# Tuning a nanobody against a helical site on a Lactobacillus protein

The target is a crAss001_48 related protein from Lactobacillus crispatus, or possibly one domain of it: MDQLTREINDLQNEKDGLTGKIVNLDSYLMEHTLFIGHEKEYLRTQRSIMMSYVQMLDLRINELKQYQKKHN

The starting binder is a 125-residue nanobody: QVQLVESGGGLVQAGGSLRLSCAASGRTSSIYYMGWFRQAPGKEREFVAAIVLRIGITYYADSVKGRFTISRDNAKNTVYLQMNSLKPEDTAVYYCAASTSRSYKGRPEGAYDYWGQGTQVTVSS

Predicted complex (target, then binder):
Amino acid sequence: MDQLTREINDLQNEKDGLTGKIVNLDSYLMEHTLFIGHEKEYLRTQRSIMMSYVQMLDLRINELKQYQKKHN
Amino acid sequence: QVQLVESGGGLVQAGGSLRLSCAASGRTSSIYYMGWFRQAPGKEREFVAAIVLRIGITYYADSVKGRFTISRDNAKNTVYLQMNSLKPEDTAVYYCAASTSRSYKGRPEGAYDYWGQGTQVTVSS
């Protein structure tokens, strides 16, 4: 497996793992009603940051796959 | 128990568009992600697209990326597959699938707990 294919697979695995973490955080925020101090606000912000991270992983994966098709 | 019903299949000319729908009923609150698979005659069933219902993260097979769009309407417990720029090689029975797992592993068939009956899509040249 060449280095480009390996990098694409690693990014895909990272996206899959991060997606699971976002689902868990979202479920936690939906299921709980009492939070210490400002933690609810922080967790909502964390979820937003993680969603942006997934978006960037998608863009990187797409870019590498397009390069791979063009230069294979 | 969850039931999935596909609709929107049919016959279309190459270059055309179709929109498939999959309505979920029953214990739909247990569903974390839904996807589409397809099976052409003589071929194994292959992954097409998936969406994580509550957060909207999407996945696509390389063969359909840029042409197909998966979306959801959570109020109707329905997912859609908008298929544009259709090719004869897109001809297949399209199946809707749903998973109750919080861990996304959604390309293999084994990741999905519930399946629809399938809807035929035929793309003529």

Numbering is sequential along each chain and follows no antibody scheme. All structures and binding outcomes here are computed, not measured.

The site is helical, with hydrophobic target residues I22, V23, M30, M51 and V54 among polar ones such as K15, D16, T19, D26 and E31. The starting nanobody meets it mainly through its CDR2 loop, helped by CDR1, CDR3 and the framework. Each step modifies the running best, initially this starting design.

## Step 1: Y32R/R54L/R102H/R107Q

Against the running best, the Y32R/R54L/R102H/R107Q variant loses heavily on predicted affinity. Binder R54 and R102 originally form salt bridges with target D26 and E31, while binder Y32 rests against target V23. The variant has no reliable bound structure. Losing those bridges may outweigh removing binder R107's positive charge near target K65, but no single substitution can be blamed.

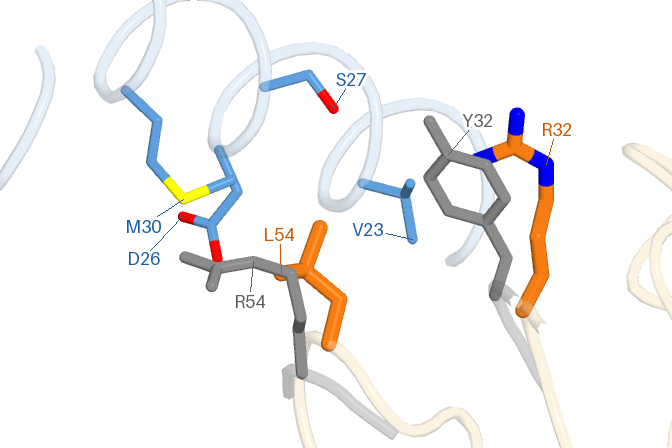
R54L and Y32R, with old side chains gray, new ones orange, and target V23, D26, S27 and M30 blue. Each close-up shows one of several predicted models, with close polar atoms joined by dashes; some don't hold up in repeat predictions, and the text doesn't count them.

## Step 2: E109L

In the modelled complex, the E109L variant binds about as favorably as the running best. Neither side chain at this CDR3 position touches the target consistently. A close approach between the like charges of binder R107 and target K65 disappears without evident benefit, and E109 stays.

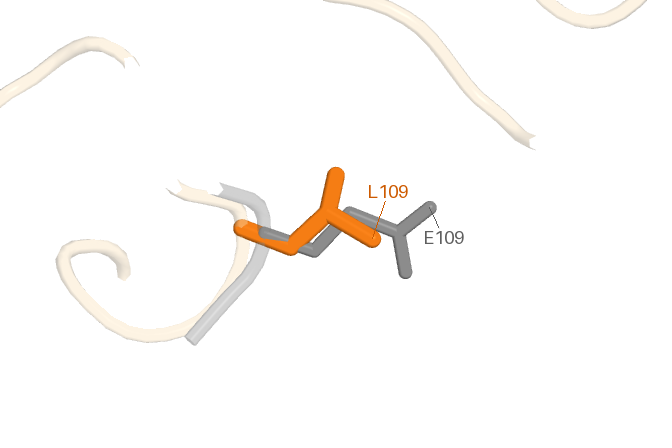
E109L, with no target residue close enough to draw.

## Step 3: Y32I

Should Y32I be made, recognition of the target is predicted to deteriorate sharply. The CDR1 tyrosine lies against target V23. Isoleucine is a chemically reasonable partner for valine, yet this variant cannot be placed reliably, so contacts offer no explanation.

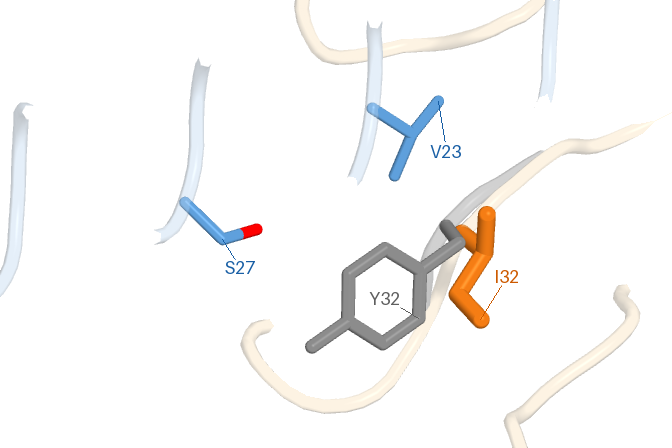
Y32I laid onto the earlier design's pose, beside target V23 and S27.

## Step 4: I57L/T58S/Y59Q/R102P

The I57L/T58S/Y59Q/R102P mutant is expected to bind far less avidly than the running best. Beforehand, binder I57 nestles against target T19, M51 and V54, and binder Y59 hydrogen-bonds to target D16 and T19. The substitutions reshape this stretch and remove the charge paired with target E31. No dependable complex emerges, and their effects cannot be separated.

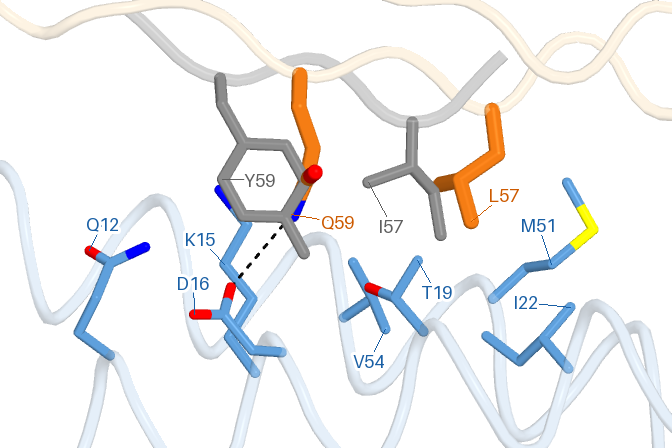
I57L and Y59Q with target Q12, K15, D16, T19, I22, M51 and V54.

## Step 5: R54G/I57Y/R102S/Y104R

The R54G/I57Y/R102S/Y104R variant falls far behind the running best on computed affinity. It gives up the arginines paired with target D26 and E31, enlarges the side chain facing target M51 and V54, and replaces a tyrosine touching target D16. With its binding geometry uncertain, any of these could contribute.

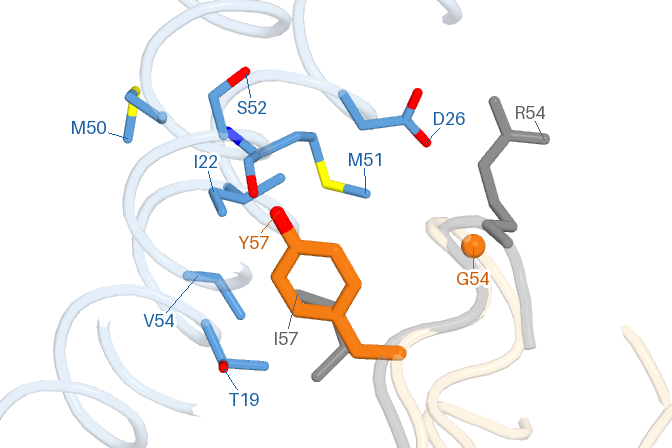
I57Y and R54G laid onto the earlier design's pose, near target T19, I22, D26, M51 and V54.

## Step 6: P108D

In complex with the target, the P108D variant is predicted to bind more favorably than the running best, and it is carried forward. Neither proline nor aspartate at this CDR3 position makes a lasting target contact. The binder's framework K65 loses its packing against target N62, which does not explain the gain.

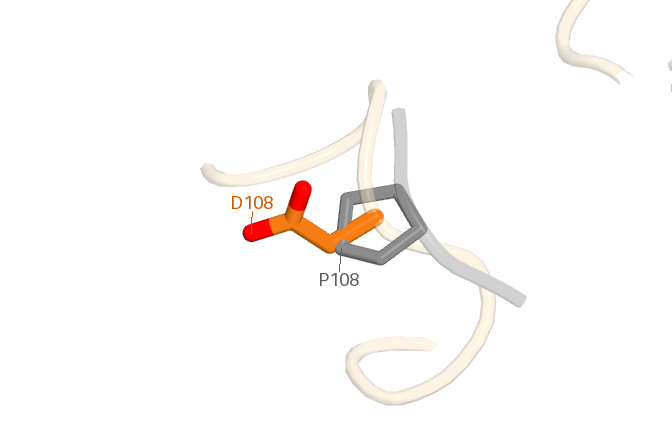
P108D, with no target residue near enough to show.

## Step 7: Y59L

With Y59L, predicted recognition of the target deteriorates greatly. The tyrosine leans on target K15 and hydrogen-bonds to target D16 and T19, whereas the leucine variant has no trustworthy placement. Leucine offers neither a flat ring nor a polar group, and this spot may need both.

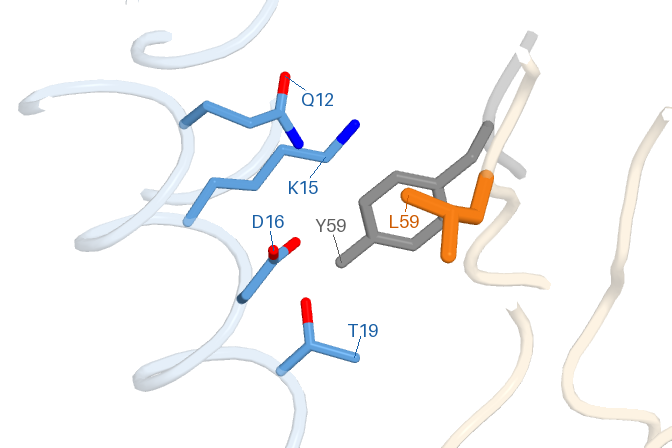
Y59L with target Q12, K15, D16 and T19.

## Step 8: Y32I

The Y32I mutant, now built on P108D, is expected to bind more avidly than the running best, and it is kept. Isoleucine takes over the tyrosine's contact with target V23, a natural hydrophobic pairing. The same substitution fares far worse in step 3, where only P108D is missing. Contacts do not account for the reversal, so the benefit may depend on the background or reflect uncertainty in the prediction.

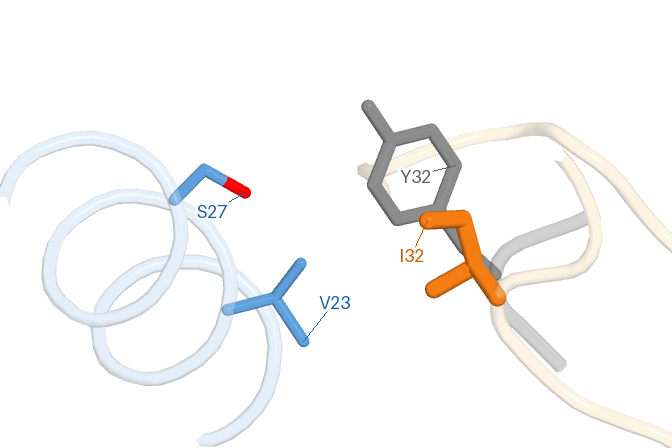
Y32I with target V23 and S27.

## Step 9: T58V

Against the running best, the T58V variant roughly ties on predicted affinity. Both residues hydrogen-bond to target K15 through the binder's backbone, which probably explains why a similarly shaped side chain is tolerated. T58 stays.

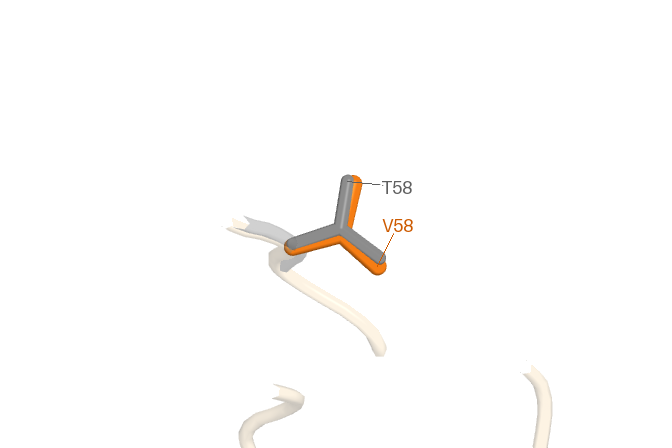
T58V, shown without target residues.

## Step 10: R54H

In the modelled complex, the R54H variant binds less favorably than the running best. Arginine forms a salt bridge with target D26 and lies against target M30, despite sitting near the like charge of target R47. Histidine still touches D26 and M30, but trades the bridge for a hydrogen bond, plausibly a weaker anchor. Binder I57 also loses contact with target T19.

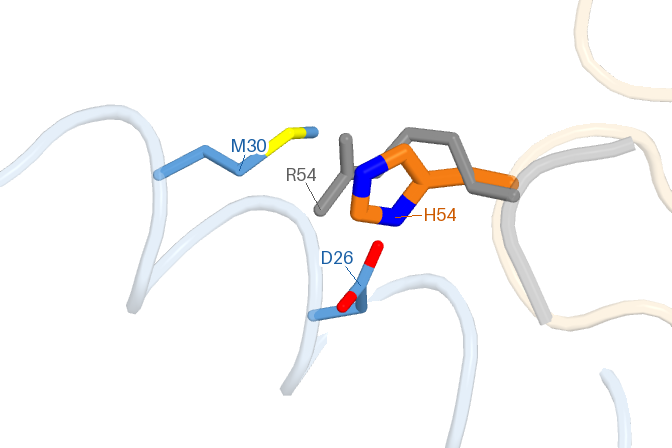
R54H with target D26 and M30.

## Step 11: R54S

Should R54S be made, recognition is predicted to deteriorate steeply. Short, neutral serine only grazes target D26, giving up both the salt bridge and the contact with target M30. Binder I57 again parts from target T19. Reach and charge both seem to matter here.

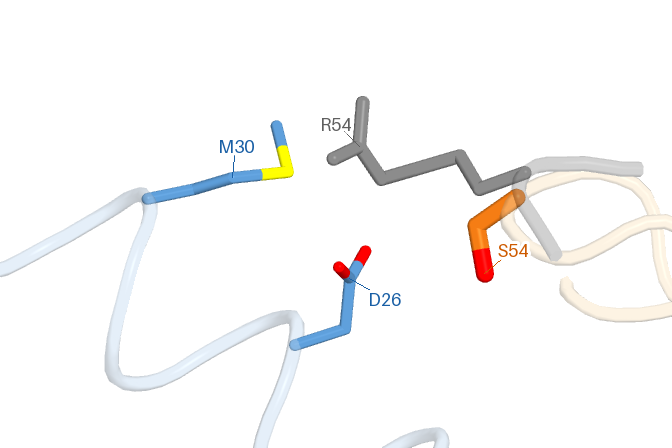
R54S with target D26 and M30.

## Step 12: R54G

The R54G mutant is expected to bind less avidly than the running best. Glycine hardly reaches target D26 and leaves target M30 behind, again suggesting that arginine is an anchor. The penalty is smaller than serine's, perhaps partly because binder I57 keeps its contact with target T19.

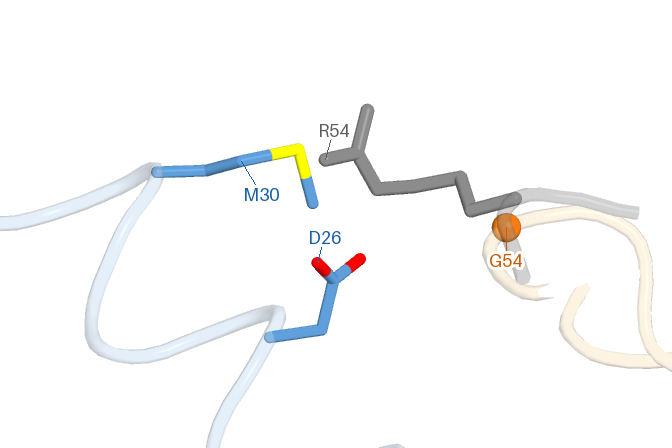
R54G with target D26 and M30.

## Step 13: I57Y

Against the running best, the I57Y variant loses by a wide margin on computed affinity. Isoleucine fits against target T19, M51 and V54, while the tyrosine variant yields no convincing bound arrangement. The ring may be too bulky for this largely hydrophobic patch.

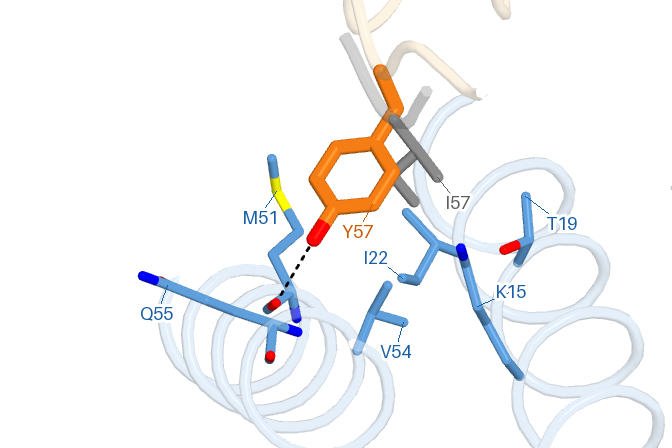
I57Y with target K15, T19, I22, M51, V54 and Q55.

## Step 14: I57F

The I57F variant is predicted to bind far less favorably than the running best. Phenylalanine keeps target M51 and V54 but exchanges T19 for I22. Its neighbors suffer: binder I55 loses target M51, and binder T58 and Y59 lose their hydrogen bonds to target K15 and D16. Since both rings fare badly, bulk or shape is a likelier problem than tyrosine's hydroxyl.

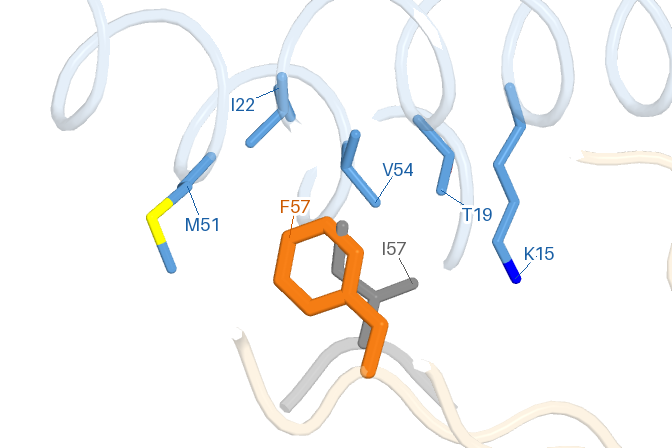
I57F with target K15, T19, I22, M51 and V54.

## Step 15: I55L/Y59W/S99I/Y104R

With I55L/Y59W/S99I/Y104R, recognition of the target is predicted to improve, and all four substitutions are carried forward. Binder L55 retains isoleucine's contacts with target I22, D26 and M51 and adds V23. Binder W59 preserves the contact with target K15 and the hydrogen bond to D16, and rests against T19 instead of hydrogen-bonding to it.

In CDR3, position 99 has no steady target contact before or after, and R104 gives up the tyrosine's contacts with target D16 and T19. Binder K105 and Y33 now touch those residues, respectively, while binder R102 leaves target V23. Broader CDR2 packing may help, but no substitution can be credited alone.

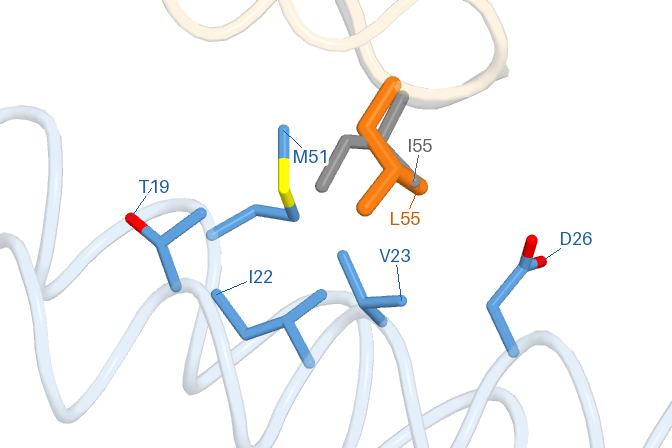
I55L with target T19, I22, V23, D26 and M51.

## Step 16: W59K

The W59K mutant is expected to bind far less avidly than the running best. Lysine forms a salt bridge with target D16 but abandons tryptophan's contacts with target K15 and T19. The nanobody shifts, bringing its V52 against target V23 and its I57 away from target V54. The new charge pair apparently cannot replace a broad ring.

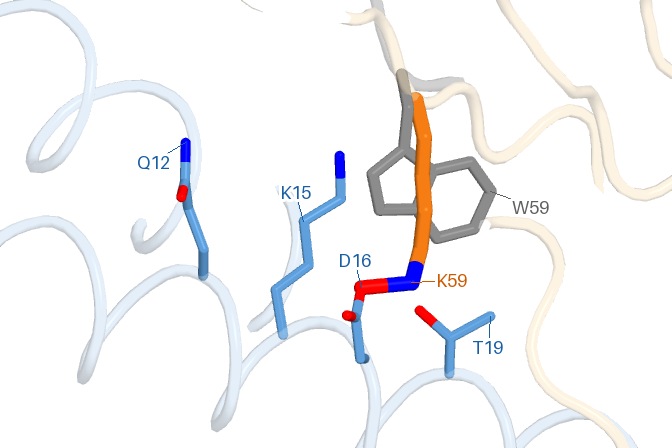
W59K with target Q12, K15, D16 and T19.

## What this target wants

The overall best is the step 15 design, which carries Y32I/I55L/Y59W/S99I/Y104R/P108D. Its interface is modelled with confidence, and its predicted binding is far better than the starting design's.

Its sequence is: QVQLVESGGGLVQAGGSLRLSCAASGRTSSIIYMGWFRQAPGKEREFVAAIVLRLGITWYADSVKGRFTISRDNAKNTVYLQMNSLKPEDTAVYYCAAITSRSRKGRDEGAYDYWGQGTQVTVSS

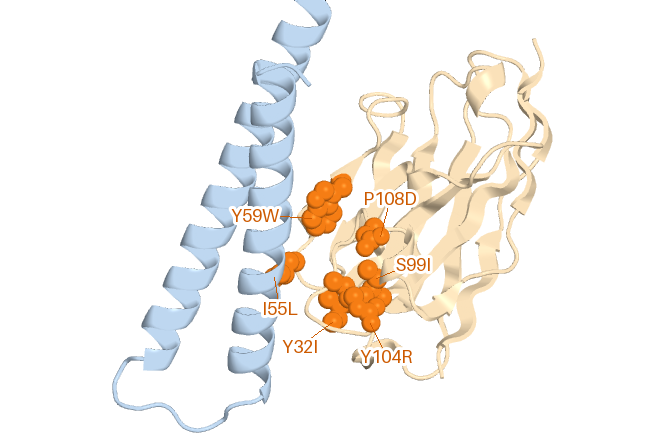
The final complex, with the target pale blue, the binder pale orange, and side chains that differ from the start as orange spheres.

The predictions favor an interface carried by CDR2. Binder position 54 does best with long, positive arginine reaching target D26 and M30. Positions 55 and 57 suit branched aliphatic side chains on the hydrophobic patch around target M51. Position 59 favors an aromatic ring that can hydrogen-bond to target D16, while position 58 contributes through its backbone.

Around this core, the best design sets binder I32 against target V23 and pairs binder R102, R107 and D62 with target E31, D16 and K65, respectively, though none of those salt bridges is tested alone. P108D helps for unclear reasons, and Y32I is favored only in its presence.

The predictions argue against shortening or neutralizing binder R54, putting an aromatic ring at 57, or removing the ring at 59, even in exchange for a salt bridge.